The target is N-(5'-phosphoribosyl)anthranilate isomerase from Bacillota: MSEDYQVKVKICGITGVDMALAAVEAGADALGFVFAPSRRRVQPETARAIIAQLPPFVARVGVFVNSPPGEIEQIARHCGLTAVQLSGDEPPGYALDLALPIIRSLRVGNGKPVPDLNGFKDDAFLFDTYCDKSYGGTGKTFDWSLLENIACPKPVILAGGLNPFNVREAVRTVRPYAVDVSGGVETNGQKDAQKIKEFITLAKGV

The starting design is a 70-residue minibinder: SGYTIAEVLDEADDDVRPELEPVLASFRASGATRPEELDAEDRRQLYVWAYFLEEDFGMTDAEATALLLS

Computed backbone of the complex, before any changes:
């Protein structure tokens, strides 16, 4: 059973069809579409067009930050999202009427305790490993052992500062349900197909 | 050793700047210097724009909050 383990990979910040298809070709299990202020923000019509070209087993995850539940529902239906990621400080039970899986993003690290998960009814938890990002842009070292063997009855998605150089160790240490990456597979602020392929290969080769 | 609001506005994409400027004006009109002093809508917006600064400008949560309420 444990010998059949293979992590899932989500590539977040998709804004164009060519990179979406390249990520799928490289073995991505999920693509993230950001609907909050960000250089990675995508318009709903653009996300809809990209999603229409994806094969059926790739998850279509919309990322929202404190968006009203009615807006989340409208965008999800319009675009054909298969899951919603809440990345703000939305309270427990936010958007419960939505008929889609909910991924709750939680920041961990840098003195922030791992939140009590018992109050949340979300379908998965994304732990965004937070390191104090100085203006010097130094790489961070997160102690992934803090997340090792978390007693969580829901899938755990590991995120925050992941890249091809650290993802193998992160997966080996945490053994999460999935890993999530955005900036760590970009070059000059743009998704880089070679880095995406390297990231996925290294993550899944653990 | 960090960005000013003017630098953030100068570097923000054309579609982001018109969304951020009214939010900053609302924060200034409130006189708040801490998140708990904001009303519910301004606090919701603070979180949205702190997320933006963290993702696009590499700020910490504390740095982004302090800048937005400066």
């Amino acid at each position: 059973m444990s010998e059949d383990y293979q992590v899932k990979v989500k590539i977040c910040g998709i804004t164009g069809v060519d990179m979406a298809l390249a990520a799928v070709e490289a073995g991505a299990d999920a693509l993230g579409f950001v609907f909050a202020p960000s250089r990675r923000r995508v318009q709903p019509e653009t996300a809809r067009a990209i999603i229409a070209q994806l094969p059926p087993f790739v998850a279509r995850v919309g990322v929202f930050v404190n968006s009203p539940p009615g807006e989340i529902e409208q965008i999800a239906r319009h675009c054909g999202l298969t899951a919603v990621q809440l990345s703000g400080d939305e309270p427990p039970g936010y958007a419960l009427d939505l008929a889609l899986p909910i991924i709750r993003s939680l920041r961990v690290g840098n003195g922030k305790p791992v939140p009590d998960l018992n109050g949340f009814k979300d379908d998965a938890f994304l732990f965004d490993t937070y390191c104090d990002k100085s203006y010097g842009g130094t790489g961070k070292t997160f102690d992934w052992s803090l997340l090792e063997n978390i007693a969580c009855p829901k899938p755990v998605i590991l995120a925050g500062g992941l890249n091809p150089f650290n993802v193998r160790e992160a997966v080996r240490t945490v053994r999460p349900y999935a890993v999530d990456v955005s900036g760590g597979v970009e070059t000059n602020g743009q998704k880089d197909a070679q880095k995406i392929k390297e990231f996925i290969t290294l993550a899944k080769g653990v | 050793s960090g960005y000013t609001i003017a630098e953030v506005l100068d570097e923000a994409d054309d579609d982001v700047r018109p969304e951020l400027e009214p939010v900053l004006a609302s924060f200034r009109a409130s006189g708040a210097t801490r998140p708990e002093e904001l009303d519910a809508e301004d606090r919701r917006q603070l979180y949205v724009w702190a997320y933006f600064l963290e993702e696009d400008f590499g700020m910490t949560d504390a740095e982004a909050t302090a800048l937005l309420l400066s």

All structures and binding outcomes here are computed predictions, and none has been measured.

Problem: What does E54Y, in the binder's third helix, do?

Solution: The modelled interface improves greatly, and this mutant becomes the incumbent, the design to beat. Glutamate forms a salt bridge with target R107. Tyrosine still lies against R107, but also reaches target Y130 and hydrogen-bonds to target D128, while binder D61 takes over the salt bridge. The ring probably helps by covering more surface while offering a polar tip.

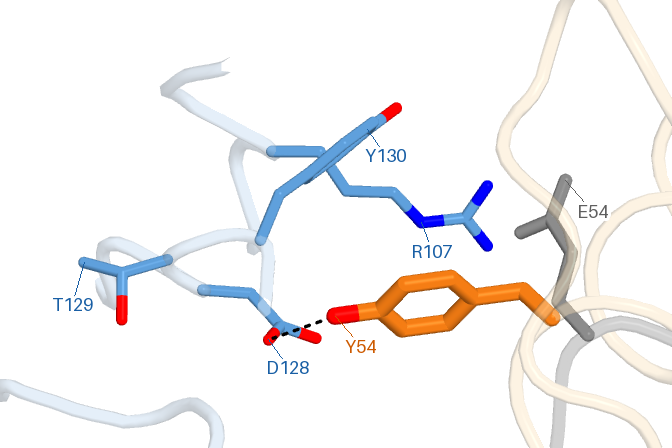
E54Y beside target R107, D128 and Y130, with the old side chain gray, the new one orange and target residues blue. Throughout, dashed lines are the polar contacts of just the one model drawn; the text counts only contacts that most of the models share.

Problem: Can the same helix do without a side chain, as in D56G?

Solution: Predicted binding is sharply reduced. Aspartate fits against target S38 and R39 and hydrogen-bonds to the R39 backbone, whereas glycine hardly reaches that loop. Binder D15 also loses its salt bridge to target R41, suggesting that D56 steadies the wider patch.

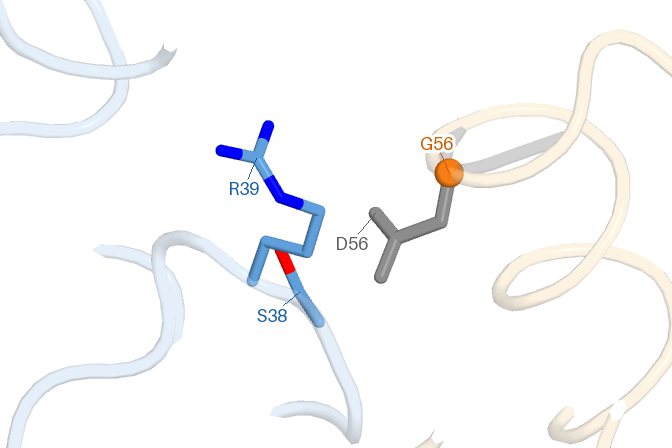
D56G beside target S38 and R39.

Problem: How does E19Y+Y47N+Y54N fare?

Solution: It badly underperforms in silico. No reliable binding arrangement emerges, so only the old contacts offer clues. In the binder, E19 in helix 2 pairs with target R41, Y47 in helix 3 rests on target D89, and Y54 covers the patch around target D128. Any of these could matter.

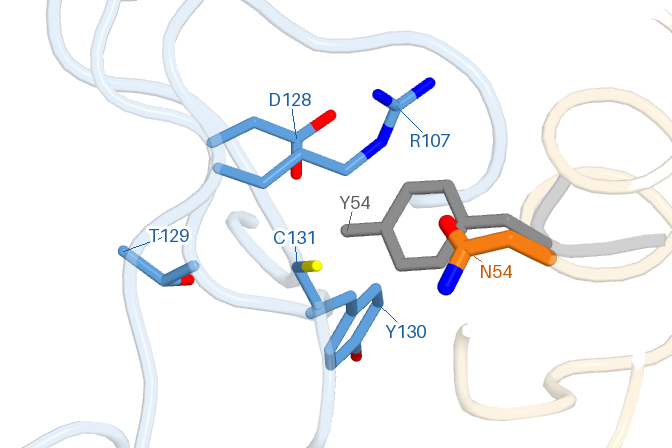
Y54N with target R107, D128 and Y130.

Problem: What about V16H+E19Y+Y47E?

Solution: The modelled interface deteriorates severely. In a binder loop, H16 gains a hydrogen bond to the target's S38 backbone, but binder positions 15 and 19 lose their salt bridges to target R41. The new E47 pairs with target R107 yet sits near the negative target D89. Repulsion and lost charge pairing plausibly outweigh the gains.

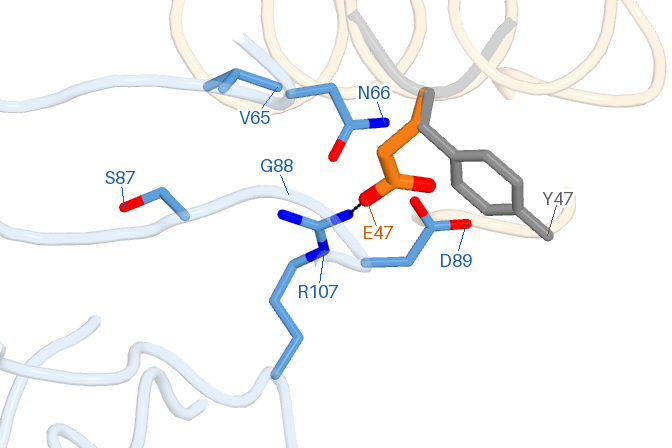
Y47E among target N66, G88, D89 and R107.

Problem: What happens with D13P+A50V+Y51N?

Solution: Predicted binding is improved, and all three substitutions enter the incumbent. The binder's loop residue P13 settles against target R39, which aspartate only grazes. Nearby, binder D15 adds a backbone hydrogen bond to target R41 and binder V16 meets target P37, perhaps because proline stiffens the loop. In helix 3, N51 keeps tyrosine's contact with target V65 and trades target A36 and S87 for a hydrogen bond to R107. Binder position 50 stays marginal, and E55 loses its salt bridge to target R40. No single substitution can claim the credit.

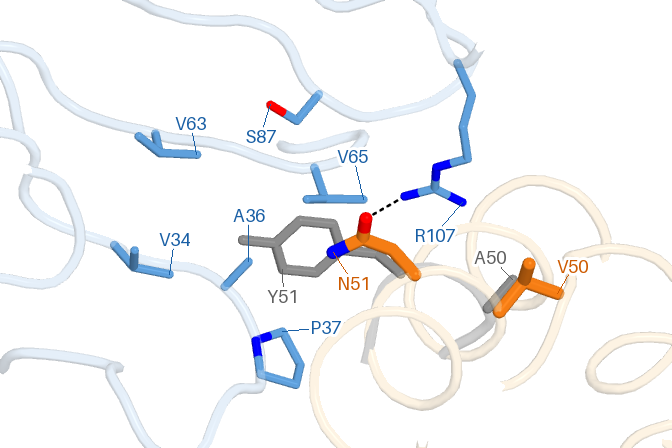
Y51N and A50V near target A36, V65, S87 and R107.

Problem: Where does E19Y+R44E+D61P lead?

Solution: It is predicted to weaken binding drastically, with no dependable model of the complex. The substitutions remove the acids that pair with target R41 and R107, along with the helix 3 arginine that hydrogen-bonds to target N66. Their separate costs are unknown.

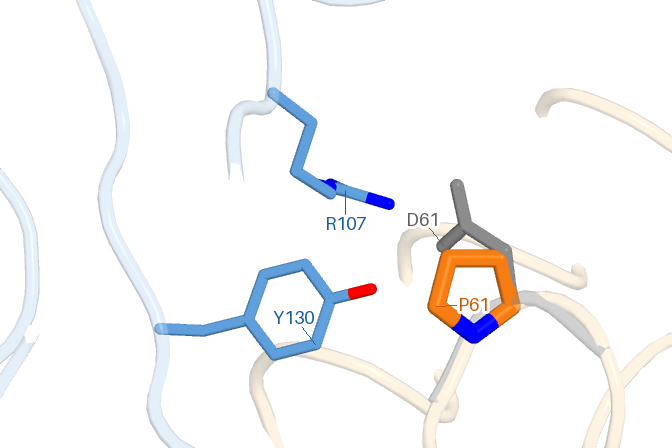
D61P, laid onto the incumbent's pose, near target R107 and Y130.

Problem: How does D15E+W49F+Y54D compare?

Solution: This mutant underperforms in silico. Binder D54 forms a salt bridge with target R107 but gives up D128 and Y130. Binder E15 keeps its charge yet loses its bonds to target R41, hinting that length matters there. The binder's F49 rests on target P37 just as tryptophan does, making it a less obvious suspect.

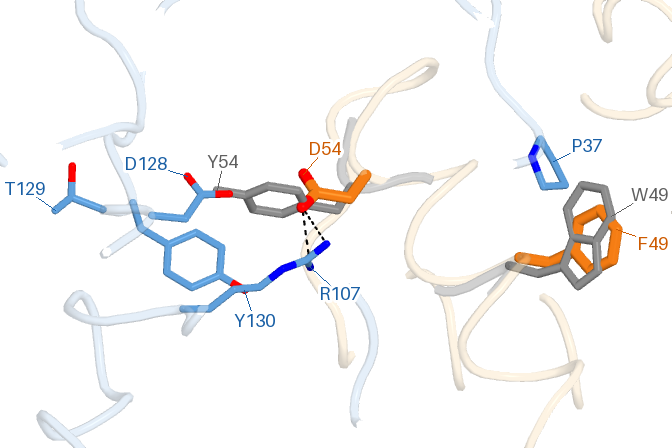
Y54D and W49F with target P37, R107, D128 and Y130.

Problem: What does a large ring do in the binder's loop, with P13W?

Solution: Predicted binding is reduced. Tryptophan still contacts target R39, but binder D15 loses its backbone hydrogen bond to target R41, and binder V16 slips off target P37. This supports the idea that proline contributes by shaping the loop.

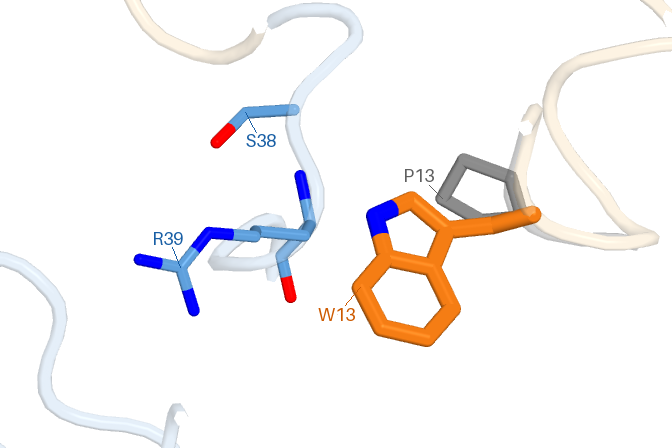
P13W beside target S38 and R39.

Problem: What comes of Y54T+D61Q+E63W?

Solution: The modelled interface deteriorates. Threonine hydrogen-bonds to target R107 but lacks tyrosine's reach to D128 and Y130. In binder helix 4, Q61 loses the salt bridge to R107, and position 63 makes no lasting contact either way. A new pairing of binder E55 with R107 apparently fails to compensate.

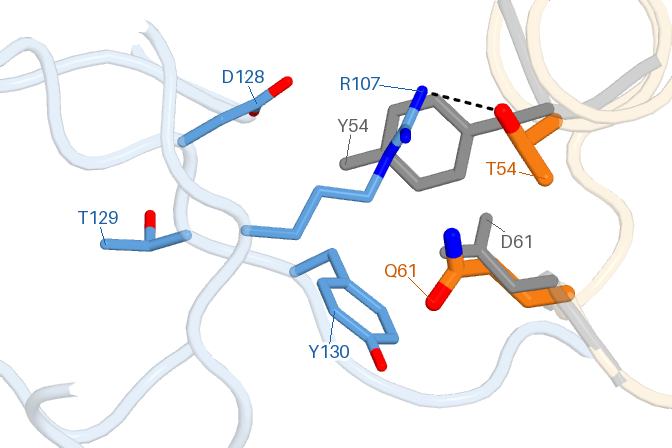
Y54T and D61Q with target R107, D128 and Y130.

Problem: Can an amide stand in for the acid, as in D56Q?

Solution: The substitution is predicted to weaken binding. Glutamine stays against target R39 but loses the backbone hydrogen bond and the contact with S38, while binder D61 sits less closely against target R107. A short carboxylate seems better suited to this target loop.

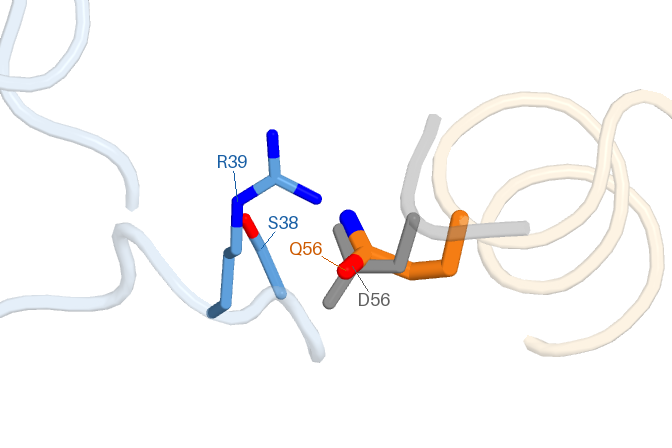
D56Q beside target S38 and R39.

Problem: Does G2Y, near the binder's N-terminus, make a difference?

Solution: Predicted binding is essentially unchanged, so the incumbent stays. Glycine only skims target K133, and tyrosine finds no stable partner, leaving its ring with no evident job.

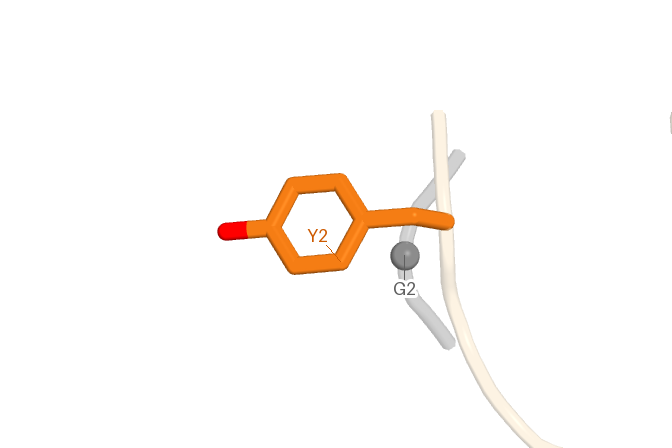
G2Y, with no target residue close enough to draw.

Problem: How does P13W+Y54A+D56S perform?

Solution: Predicted binding is greatly reduced. Alanine and serine scarcely reach the target, forfeiting the hydrogen bonds to its D128 and R39. Tryptophan still meets R39, but the binder's D15 and V16 release target R41 and P37. The damage probably accumulates across these patches.

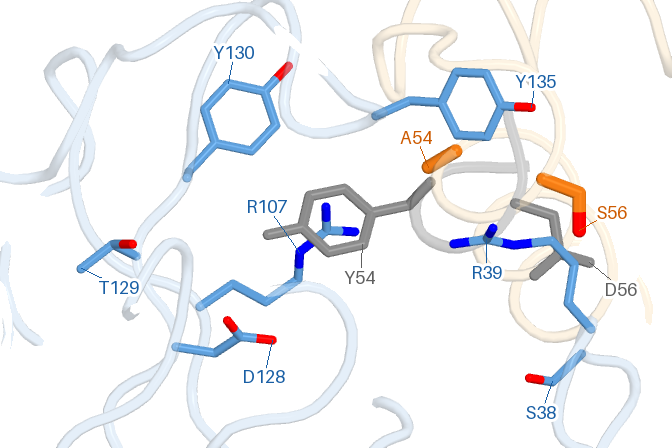
Y54A and D56S with target S38, R39, R107, D128 and Y130.

Problem: What is the effect of Y47F+F52R+D56N?

Solution: It underperforms by a wide margin in silico and cannot be placed reliably on the target. In the incumbent, Y47 lies on target G88 and D89, and F52 covers target P37 and S38. Putting a charge against that proline may be costly, as may neutralizing binder D56, but the effects cannot be separated.

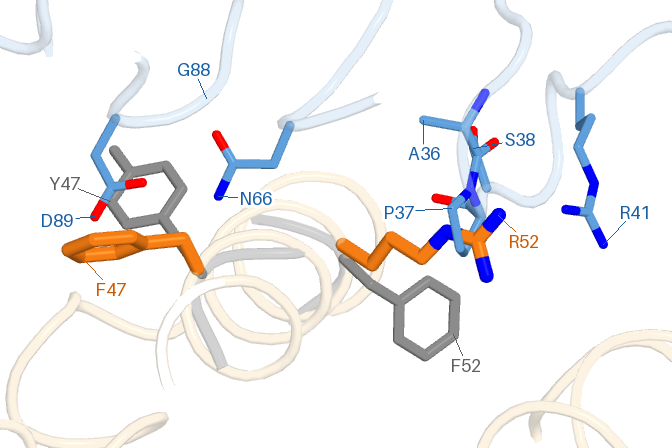
Y47F and F52R, laid onto the incumbent's pose, near target P37, S38, G88 and D89.

Problem: What does added bulk do in helix 3, with N51W?

Solution: The modelled interface deteriorates sharply. Tryptophan contacts target V65 and S87 but loses asparagine's hydrogen bond to target R107. The binder shifts, drawing its Y47 off target G88, its Y54 off target Y130 and its D15 backbone away from target R41. The site appears to favor a small polar residue.

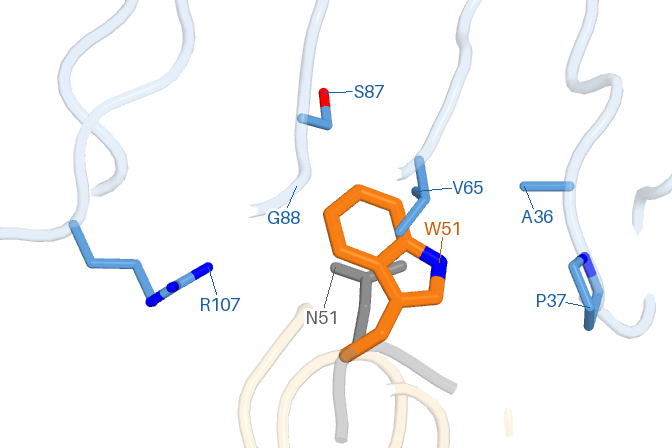
N51W among target V65, S87 and R107.

Problem: And V8I, in the binder's first helix?

Solution: Predicted binding holds about level, and the incumbent keeps valine. Neither side chain makes sustained contact with the target, which likely explains why an extra carbon matters so little.

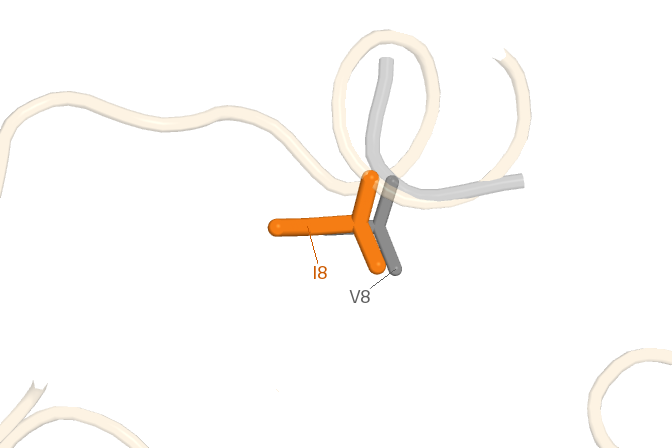
V8I, with no target residue near enough to show.

Problem: What follows from P13D+Y47T+E63Q?

Solution: It is predicted to weaken binding substantially. Aspartate leaves target R39, and threonine only brushes target N66 and D89, where tyrosine lies across G88 and D89. The binder moves, its D15 and V16 losing target R41 and P37. Binder position 63 remains off the interface, so the other substitutions are likelier causes.

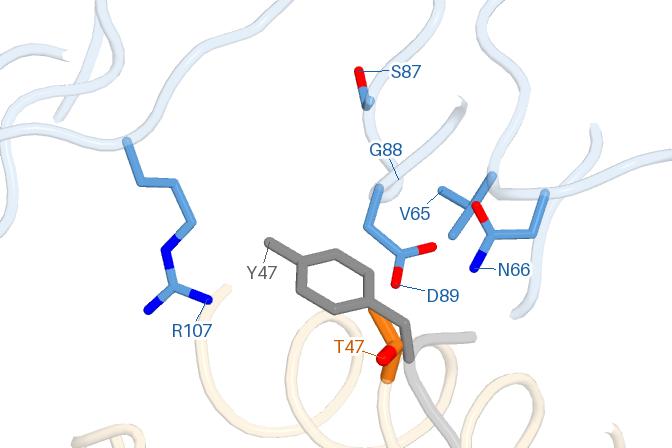
Y47T near target N66, G88 and D89.

Problem: How does R44E+V50M+F52N turn out?

Solution: Predicted binding is heavily reduced, and the modelled placement is too uncertain to read. The mutant lacks the arginine that grips target N66 and the ring that covers target P37, and enlarges a residue that only grazes target R107. Which change matters most is unresolved.

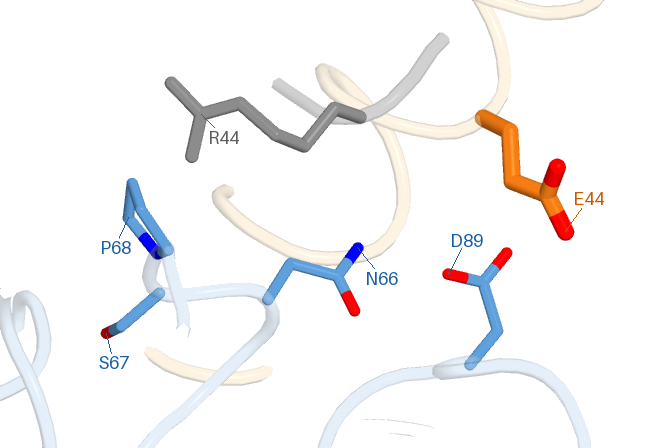
R44E, laid onto the incumbent's pose, near target N66, P68 and D89.

The best design overall carries D13P+A50V+Y51N+E54Y. It far outperforms the start in silico, with a confidently predicted interface.

Its sequence is: SGYTIAEVLDEAPDDVRPELEPVLASFRASGATRPEELDAEDRRQLYVWVNFLYEDFGMTDAEATALLLS

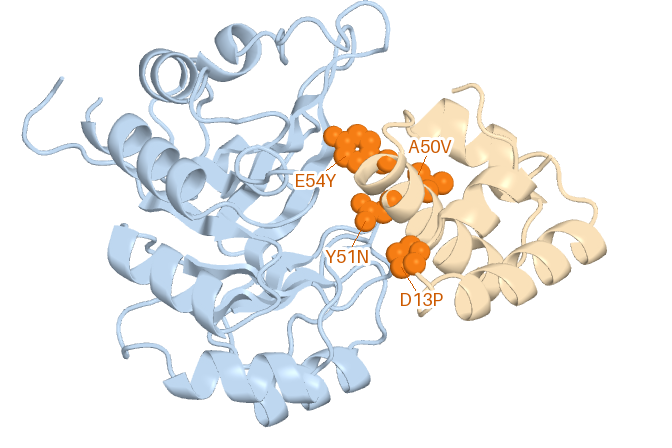
The whole final complex, target pale blue and binder pale orange, with side chains that differ from the start as orange spheres.

The predictions favor a binder whose third helix carries most of the interface. Single substitutions give the clearest evidence: tyrosine at 54 to span target R107, D128 and Y130, aspartate at 56 to bond to the target's R39 backbone, and a compact asparagine rather than tryptophan at 51, beside target V65 and R107. In the binder's loop, proline at 13 is preferred to tryptophan, apparently because it positions its neighbors.

Other preferences rest on modelled contacts and combined substitutions. Acids at binder positions 15 and 19 pair with target R41, and one at 61 with target R107. Binder R44 holds target N66, and binder Y47 covers target G88 and D89, while the binder's hydrophobic V16, V48, W49 and F52 gather around target P37.

The models argue against shrinking binder positions 54 or 56, crowding 51 and, less certainly, placing an acid near target D89 or removing the acids around target R41. A salt bridge from position 54 does not appear to replace the tyrosine's broad contact, and the substitutions tried at the outlying positions 2 and 8 offer no predicted gain.